Designing an antibody Fv against a LysR-type helix-turn-helix protein

The starting design is an antibody Fv, a pair of heavy and light variable domains, and the prediction finds no settled way for it to sit on its target. That target is an HTH lysR-type domain-containing protein from Sphingomonas, possibly just one domain of it. Nothing here is measured: all structures and outcomes are computed predictions.

Target sequence: MDTERLRAFVALAEHGHFARAAHRLNITQPGLTKRIHALEAELGGALFDRQRQPAGVTPLGRLLLPQARRILSDIDALVDDARRAAAGEIGSLAIGFGL

Starting design: VH: EVQLVESGGGLVQPGGSLRLSCAASGFTISDYYIHWVRQAPGKGLEWVARIEPENGITNYADSVKGRFTISADTSKNTAYLQMNSLRAEDTAVYYCARSNEGTDSVGLDYWGQGTLVTVSS VL: DIQMTQSPSSLSASVGDRVTITCRASQDIDDLLAWYQQKPGKAPKLLIYSADTLQSGVPSRFSGSGSGTDFTLTISSLQPEDFATYYCQQGDMLPITFGQGTKVEIK

Structure prediction before any mutation:
């Protein structure tokens, strides 16, 4: 499982429209579809009902969406922490505030 | 029956402006992406811009950002390319083309015959 | 940007020959690749989309294969009307990019 596929899932769930989600990710609509299909194949079930406008999230999609958001949030926080540590912020702050 | 017809090409001086039109028939442009692709004399194909007319979403090649504007008038079933601050390297045949509607299509299935833009002093 | 590299840049062939053209993407694009034919003074014509799917109205002597980064266009028995320039195009990411082209000439 990779972060591109998870970001595709979350973006489509948030926007409900392939064109808007694809634009947000700077990829094509077919590129978004392929990432969604690859994730669905890996997880063994559909995440979206594509016959609806906006695209409906399946019961499996609803189950996994909060977890996917948390994973991506944790990845983003890890990158942010690394960036702040390289700038000296976390090292100094850990003595003063413990963040 | 699907047809795209470009117009508006011609000779223009560097720094000038030109507006290209892409008149569509046999389909509704709001159901597709409309693209501009250009080809300099004796050269390969270069993608320029695209629009999704239903939502107004646009994307541009870096070489034309800030100078070119793609737009659509769905009531006229026509897309446009406004080209400003033209340079010699913008000299090309400009094609409009469509990509399939929806989420499953790759490729530009119908093209116009092109309109020549020459930027020369 | 995804770079698309075609091989060869040109080739000479006779009517009836099997012709193979390759296209390499600088990163994995799954099957999001199209092939075009262009004759002098004409617009490009879509031949193949999604790497291996023949466009309606295109003769069955054309076929496509590949996935990921390496793709092939094959003409099983070259016809006089097939002498043209061929382009691949990736449709995975923006900007949309084309290969530099392969010119197929009469030997």
């Amino acid at each position: 499982m990779d972060t591109e596929r998870l970001r595709a899932f979350v973006a489509l769930a948030e926007h409900g429209h392939f064109a808007r989600a694809a634009h947000r990710l700077n990829i094509t609509q077919p590129g978004l579809t392929k990432r969604i299909h690859a994730l669905e194949a890996e997880l063994g079930g559909a995440l979206f009902d594509r016959q609806r406008q906006p695209a409906g999230v399946t019961p499996l999609g609803r189950l996994l969406l909060p977890q996917a958001r948390r994973i991506l949030s944790d990845i983003d926080a890890l990158v942010d922490d690394a960036r702040r540590a390289a700038a000296g912020e976390i090292g100094s702050l850990a003595i003063g505030f413990g963040l | 029956e699907v047809q795209l017809v470009e117009s508006g090409g011609g000779l223009v001086q560097p720094g000038g402006s030109l507006r290209l039109s892409c008149a569509a028939s046999g389909f509704t442009i709001s159901d597709y992406y409309i693209h501009w692709v250009r080809q300099a004399p004796g050269k390969g194909l270069e993608w320029v811009a695209r629009i999704e007319p239903e939502n107004g979403i646009t994307n541009y090649a870096d070489s034309v950002k800030g100078r070119f504007t793609i737009s659509a008038d769905t009531s006229k079933n026509t897309a446009y390319l406004q080209m400003n601050s033209l340079r010699a390297e913008d000299t090309a045949v400009y094609y409009c083309a469509r990509s399939n509607e929806g989420t499953d299509s790759v490729g530009l299935d119908y093209w116009g015959q092109g309109t020549l833009v020459t930027v020369s002093s | 940007d995804i770079q698309m590299t075609q091989s060869p840049s040109s080739l000479s062939a006779s009517v009836g020959d099997r012709v193979t053209i390759t296209c390499r993407a600088s990163q994995d694009i799954d099957d999001l690749l199209a092939w075009y034919q262009q004759k002098p003074g004409k617009a490009p014509k879509l031949l193949i989309y999604s790497a291996d799917t023949l466009q309606s109205g295109v003769p069955s002597r054309f076929s496509g294969s590949g996935s990921g980064t390496d793709f092939t266009l094959t003409i099983s028995s070259l016809q006089p009307e097939d002498f043209a320039t061929y382009y691949c195009q990736q449709g995975d990411m923006l900007p949309i990019t084309f290969g530099q082209g392969t010119k197929v000439e009469i030997k």

Binder residues carry H: for the heavy chain or L: for the light chain, and residues without a prefix belong to the target. Numbering runs sequentially along each chain. Every variant is made from, and compared with, the best design so far, called the working design.

1. The first edit is L:leucine 32 to serine, in the binding loop CDR-L1. With no reliable pose, the leucine has no contacts to assign. The variant ranks worse. Its own placement is also uncertain, so the contacts offer no explanation.

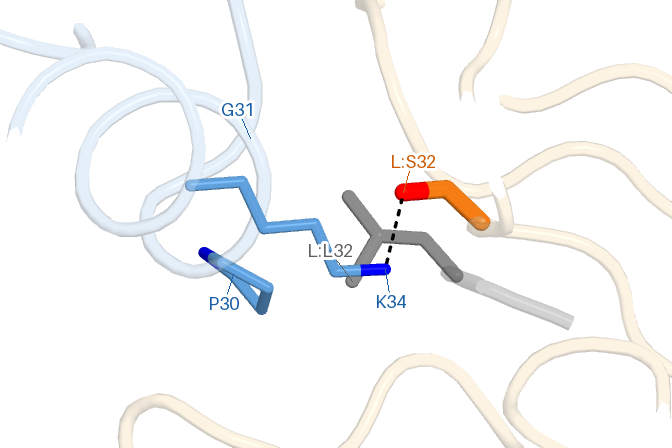
L:Leucine 32 to serine near Pro30, Gly31 and Lys34, with the old side chain gray, the new one orange and target residues blue. Throughout, dashed lines are the polar contacts of just the one model drawn; the text follows the consensus of the predictions, so the two can differ.

2. In CDR-H3, the edit is H:threonine 103 to aspartate, again at a residue with no dependable contacts. Predicted affinity is about the same, and the starting design stays. The aspartate only grazes Thr33, perhaps too lightly for its charge to matter.

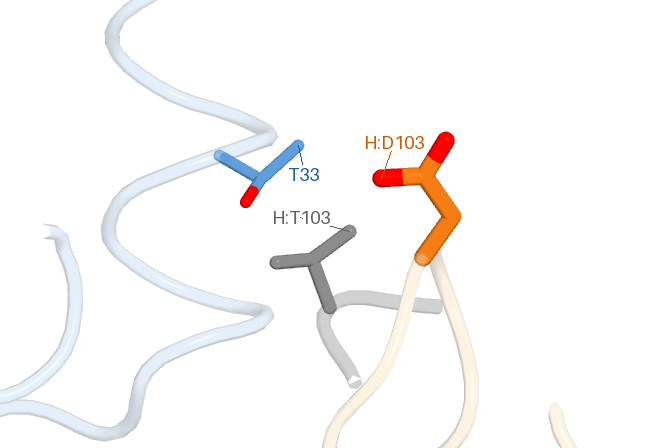
H:Threonine 103 to aspartate beside Thr33, with the old binder laid onto the new pose.

3. Two edits come together, H:threonine 103 to serine and, in CDR-L3, L:glycine 91 to threonine. Neither old residue has an established partner. The ranking hardly moves, and neither edit is kept. The binder still cannot be placed with confidence.

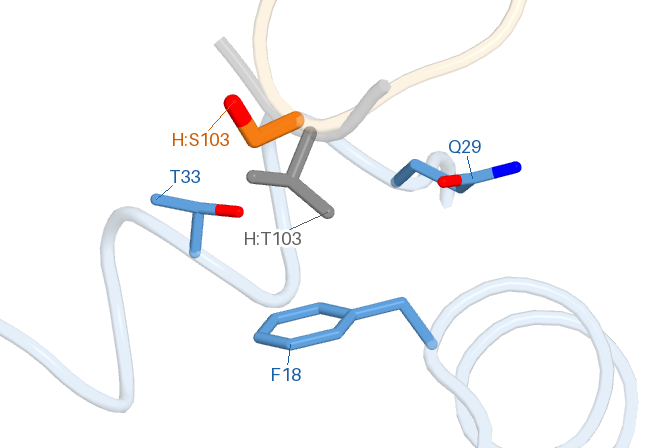
H:Threonine 103 to serine, with Phe18, Gln29 and Thr33.

4. Next is H:glycine 102 to asparagine, in CDR-H3, where the glycine's contacts are likewise undefined. This edit is expected to enhance affinity, and it enters the working design. The asparagine merely brushes Gln29, which hardly explains the gain. Replacing a flexible glycine may steady the loop, and the binder now has a pose whose contacts can be read.

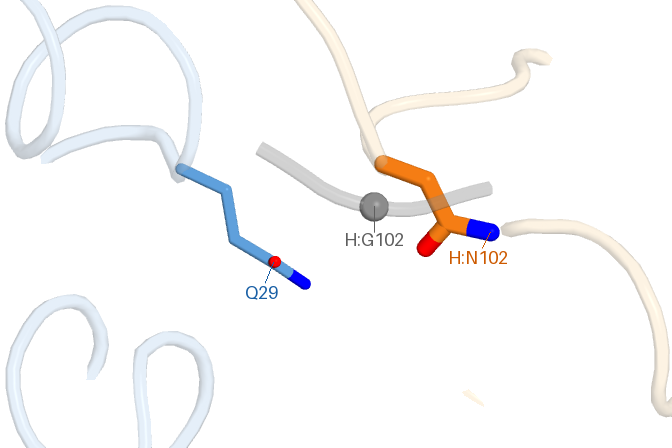
H:Glycine 102 to asparagine beside Gln29.

5. The edit is L:leucine 94 to glycine, in CDR-L3. The leucine rests against Asn26 and Ile27 in a target loop, and its backbone hydrogen-bonds to Asn26. The variant ranks worse and loses its defined pose. Glycine could make the same backbone bonds, so the side chain probably supplies packing that holds them in register.

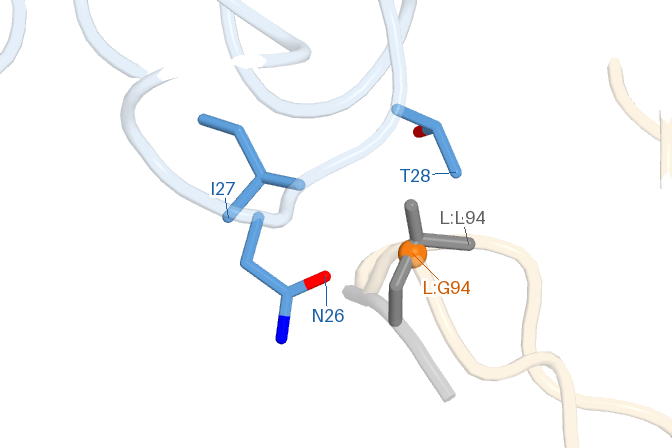
L:Leucine 94 to glycine, with Asn26, Ile27 and Thr28.

6. Changing L:leucine 32 to valine shortens a side chain that now lies against Pro30. Predicted affinity falls sharply, and no reliable placement remains. Valine, like the earlier serine, may lack the reach to cover the proline ring.

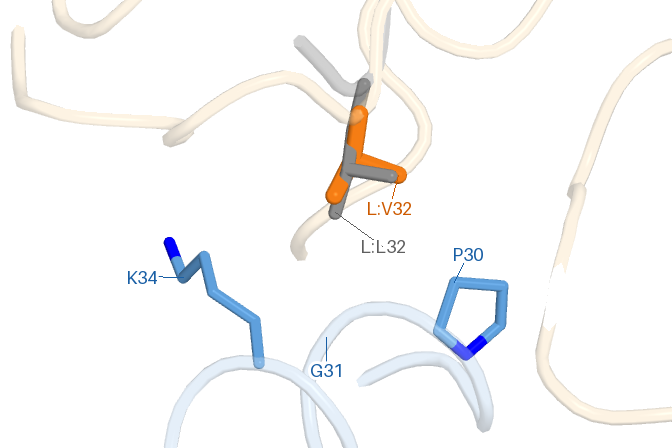
L:Leucine 32 to valine, with Pro30, Gly31 and Lys34.

7. In CDR-L3, the edit is L:aspartate 92 to tryptophan. The aspartate forms salt bridges with Lys34 and Arg35, while its backbone hydrogen-bonds to Thr28. This variant ranks far worse, and its pose becomes uncertain. A bulky neutral ring cannot replace the charge pairing, which is the likely cost.

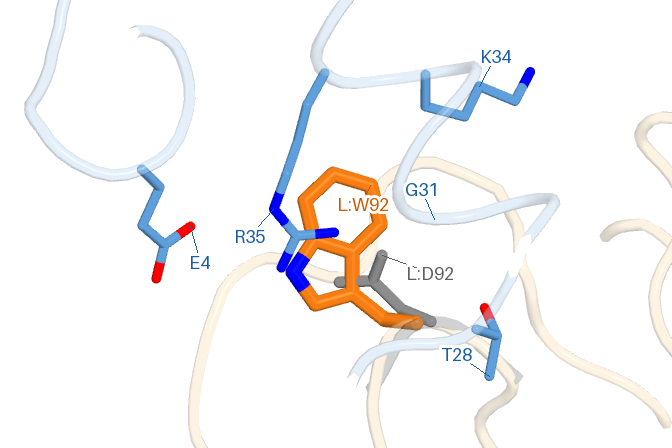
L:Aspartate 92 to tryptophan, with Thr28, Gly31, Lys34 and Arg35.

8. This variant combines H:isoleucine 57 to phenylalanine with L:leucine 94 to isoleucine. H:Ile57, in CDR-H2, lies against Ala19, Arg20 and His23 on a target helix, and L:Leu94 meets Asn26 and Ile27. The pair ranks better, and both edits are carried forward. The new residues keep the same partners, including the backbone bonds to Asn26. The aromatic ring may cover the helix more fully, or isoleucine may fit the loop better, but neither edit can be credited alone.

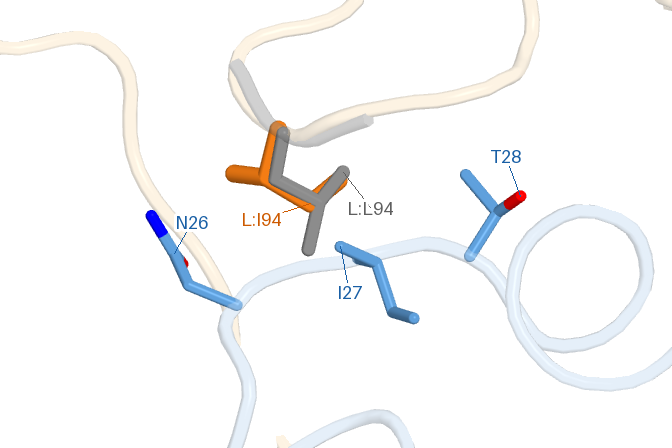
L:Leucine 94 to isoleucine, with Asn26, Ile27 and Thr28.

9. The edits are H:asparagine 59 to arginine, in CDR-H2, and L:glycine 91 to alanine. The asparagine skims His23 and Asn26, and the glycine backbone bonds to Thr28. Together they are expected to reduce affinity. Yet H:Arg59 leans on His23 and hydrogen-bonds to its backbone and to Asn26, while L:Ala91 keeps the Thr28 bond. These contacts do not explain the loss, a reminder that added contacts need not improve a design.

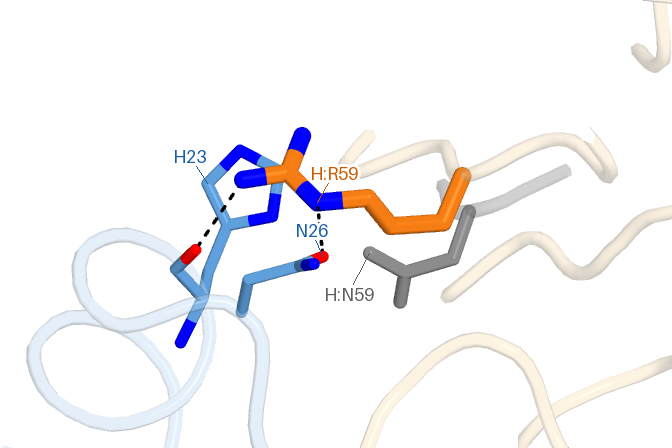
H:Asparagine 59 to arginine, with His23 and Asn26.

10. In CDR-L1, L:aspartate 30 to methionine replaces a residue that touches Lys34 without forming a salt bridge. The variant ranks better and becomes the working design. Methionine also lies against Lys34, and elsewhere H:Asn102 gains a hydrogen bond to Gln29. A flexible nonpolar side chain may suit the lysine's hydrocarbon stem, or the benefit may come from a small shift in pose.

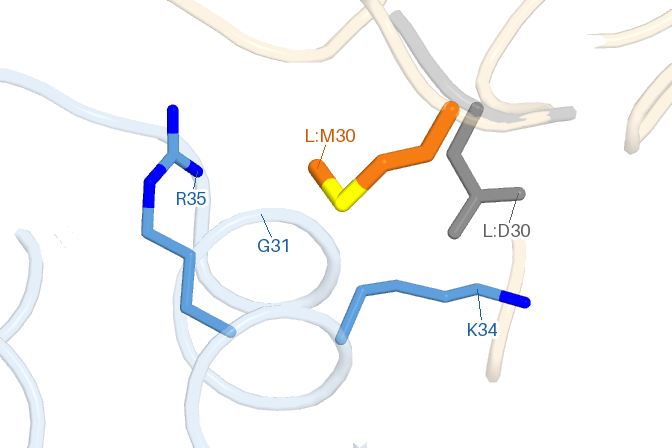
L:Aspartate 30 to methionine, with Gly31, Lys34 and Arg35.

11. CDR-H3 receives two edits, H:glutamate 101 to tyrosine and H:aspartate 104 to threonine. The glutamate hydrogen-bonds to the Gln29 backbone and fits against Gln29 and Pro30, whereas the aspartate only grazes Pro30 and Lys34. The pair is expected to reduce affinity greatly. H:Tyr101 scarcely reaches Ala19 and Gln29, H:Thr104 brushes Pro30, and H:Asn102 loses its Gln29 bond. Losing the glutamate's hold is a plausible cause, though the edits are not separated and each removes a negative charge.

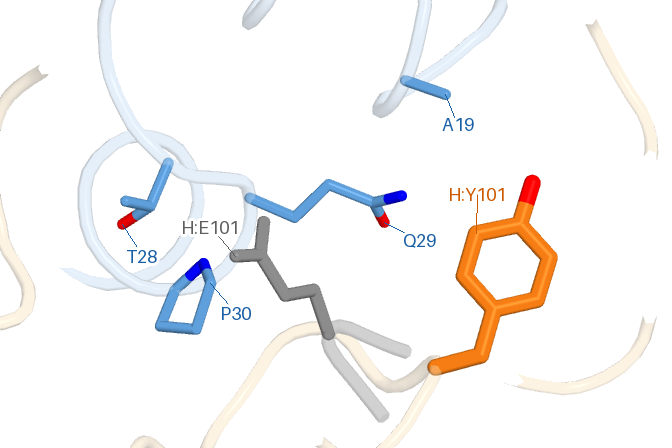
H:Glutamate 101 to tyrosine, with Ala19, Thr28, Gln29 and Pro30.

12. The edit is H:asparagine 55 to glutamate, at a CDR-H2 residue in faint contact with His17, Ala19 and Arg20. The variant ranks level with the working design and is not kept. Glutamate does form a salt bridge with Arg20, but at the rim of an interface such a pair may gain little over contact with water.

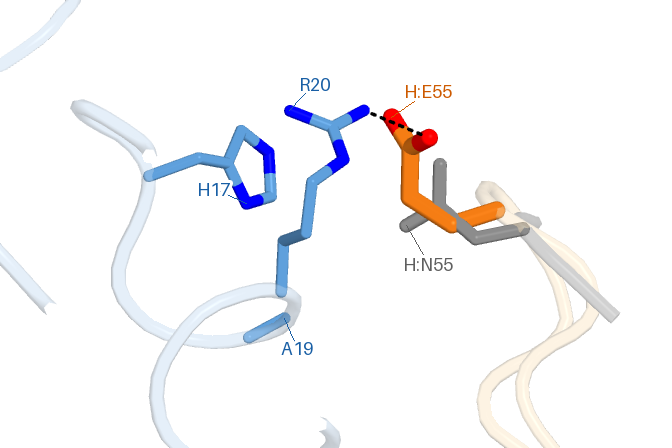
H:Asparagine 55 to glutamate, with His17, Ala19 and Arg20.

13. Changing L:isoleucine 94 to histidine alters the side chain nestled against Asn26 and Ile27. The result ranks worse. Histidine keeps those contacts and the backbone bonds and also reaches Thr28, while L:Asp31 gains contact with Lys34. However, H:Glu101 loses its hold on Gln29 and Pro30. The polar ring may shift the binder at the heavy chain's expense.

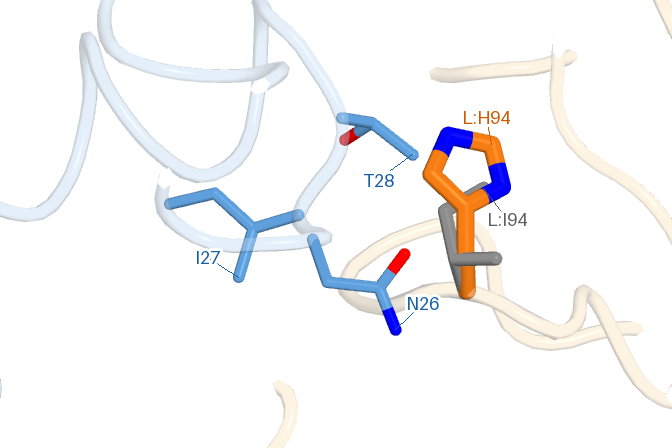
L:Isoleucine 94 to histidine, with Asn26, Ile27 and Thr28.

14. Here a reversion, L:methionine 30 to aspartate, accompanies L:methionine 93 to isoleucine in CDR-L3. The methionines touch Lys34 and Ile27, respectively. Expected affinity is essentially unchanged, and both methionines stay. L:Asp30 still meets Lys34, L:Ile93 only skims Asn26, Ile27, Thr28 and Arg35, and the bond from H:Asn102 to Gln29 disappears. The earlier advantage of L:Met30 may therefore depend on its surroundings.

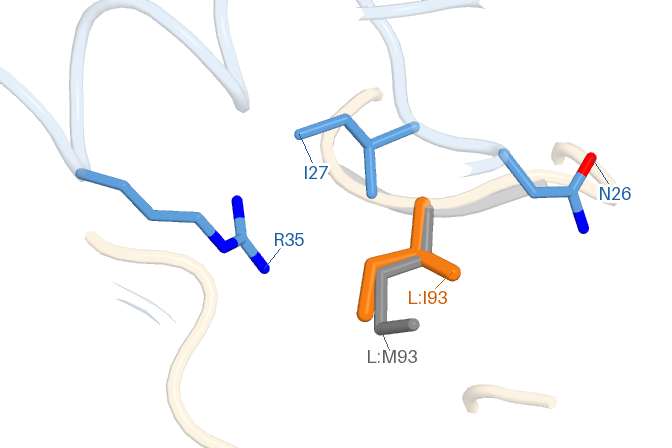
L:Methionine 93 to isoleucine, with Asn26, Ile27 and Arg35.

15. The edit is L:aspartate 92 to serine. In the current working design, the aspartate pairs with Arg35 and bonds to Thr28 through its backbone. The change is expected to reduce affinity. Serine retains the Thr28 bonds but offers Arg35 only a hydrogen bond. H:Glu101 and H:Asn102 also lose their bonds to Gln29, and H:Glu101 leaves Pro30. The salt bridge probably helps orient the whole Fv.

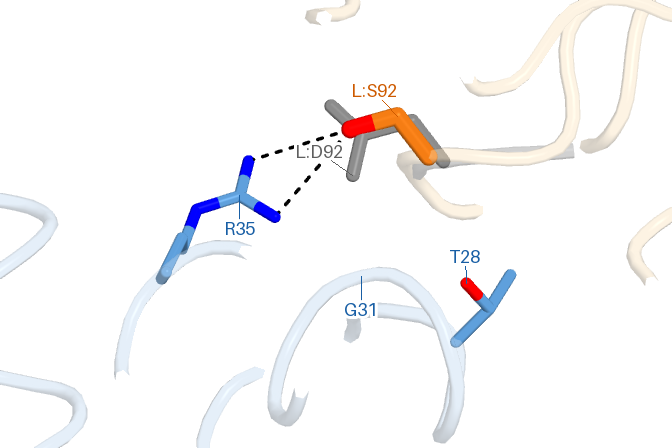
L:Aspartate 92 to serine, with Thr28, Gly31 and Arg35.

16. This variant joins H:phenylalanine 57 to aspartate with L:aspartate 92 to tyrosine. H:Phe57 covers Ala19, Arg20 and His23, and L:Asp92 engages Thr28 and Arg35. It ranks far worse. H:Asp57 retains only His23. L:Tyr92 keeps the Thr28 bonds and touches Gly31, but a hydrogen bond replaces the Arg35 salt bridge. H:Tyr33 and H:Glu101 lose their Gln29 bonds, and H:Glu101 its Pro30 contact. Reduced helix packing and lost charge pairing may both contribute.

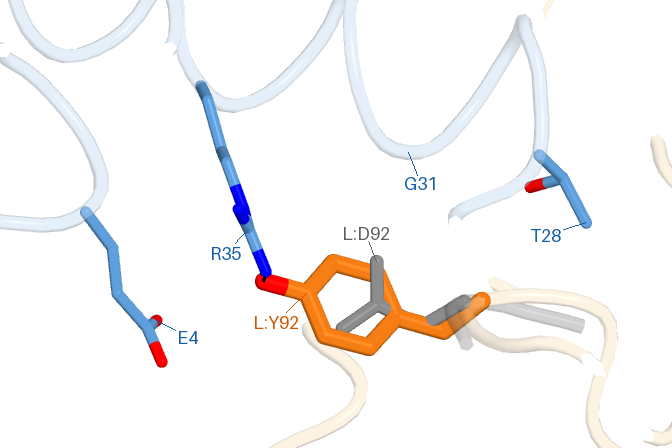
L:Aspartate 92 to tyrosine, with Thr28, Gly31 and Arg35.

17. Now L:methionine 93 to isoleucine is made alone, replacing the side chain that rests on Ile27. The ranking is about the same, so methionine remains. Isoleucine again makes only glancing contacts with Asn26, Ile27, Thr28 and Arg35, and H:Asn102 again loses its Gln29 bond. Neither that bond nor close packing at this position appears essential.

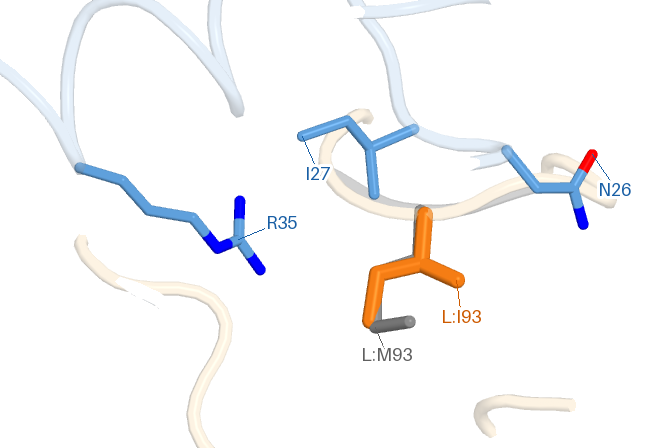
L:Methionine 93 to isoleucine beside Asn26, Ile27 and Arg35.

18. In CDR-H3, H:valine 106 to isoleucine enlarges a residue lying against Thr28 and Pro30. Predicted affinity holds steady, and valine is retained. Isoleucine keeps only the Pro30 contact, while L:Asp31 comes against Lys34. These small changes may offset one another.

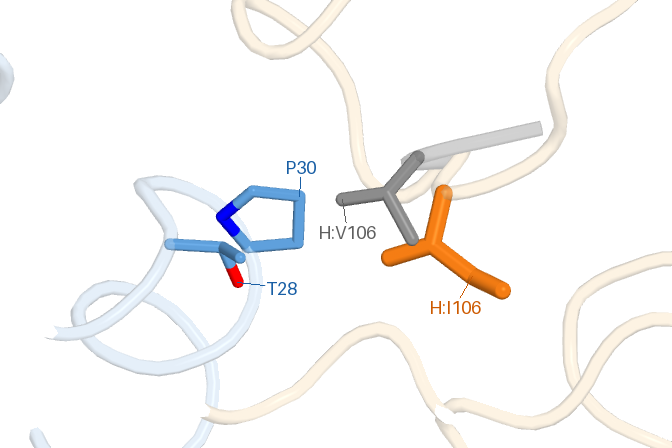
H:Valine 106 to isoleucine, with Thr28 and Pro30.

The best design overall is variant 10. It carries H:glycine 102 to asparagine, H:isoleucine 57 to phenylalanine, L:leucine 94 to isoleucine and L:aspartate 30 to methionine. It ranks far better than the start, and its interface is predicted with moderate confidence.

Final design: VH: EVQLVESGGGLVQPGGSLRLSCAASGFTISDYYIHWVRQAPGKGLEWVARIEPENGFTNYADSVKGRFTISADTSKNTAYLQMNSLRAEDTAVYYCARSNENTDSVGLDYWGQGTLVTVSS VL: DIQMTQSPSSLSASVGDRVTITCRASQDIMDLLAWYQQKPGKAPKLLIYSADTLQSGVPSRFSGSGSGTDFTLTISSLQPEDFATYYCQQGDMIPITFGQGTKVEIK

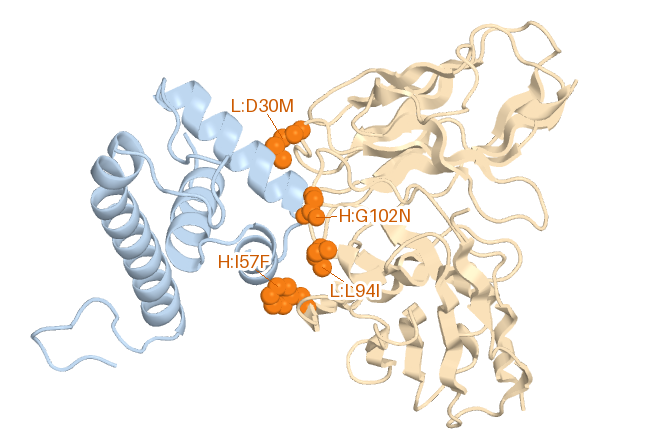
The final complex, with the target pale blue, the binder pale orange and the side chains that differ from the start as orange spheres.

The predictions favor a binder that lays CDR-L3 along the target loop from Asn26 to Thr28, with backbone hydrogen bonds from L:Gly91, L:Asp92 and L:Ile94. Position L:94 does best with a branched nonpolar side chain, leucine or isoleucine. Position L:92 favors aspartate opposite Arg35, since every variant replacing it ranks lower. Nearby, Lys34 pairs with L:Asp31 in the final model and lies against L:Met30 and L:Leu32. That leucine also covers Pro30, and the evidence for it is firmer than for the methionine.

On the heavy chain, the favored arrangement has a large hydrophobic residue, H:Phe57, over Ala19, Arg20 and His23. Polar H:Tyr33, H:Glu101 and H:Asn102 surround Gln29, with asparagine preferred to glycine even though its hydrogen bond seems dispensable. Valine or isoleucine at H:106 covers Pro30.

The predictions argue against shortening L:Leu32, neutralizing L:Asp92, or placing glycine or histidine at L:94. They also disfavor replacing H:Glu101 and H:Asp104, putting aspartate at H:57, and combining H:Arg59 with L:Ala91, although that evidence comes only from paired edits. The substitutions tried at H:55, H:103 and L:93 make little predicted difference, even where one adds a salt bridge.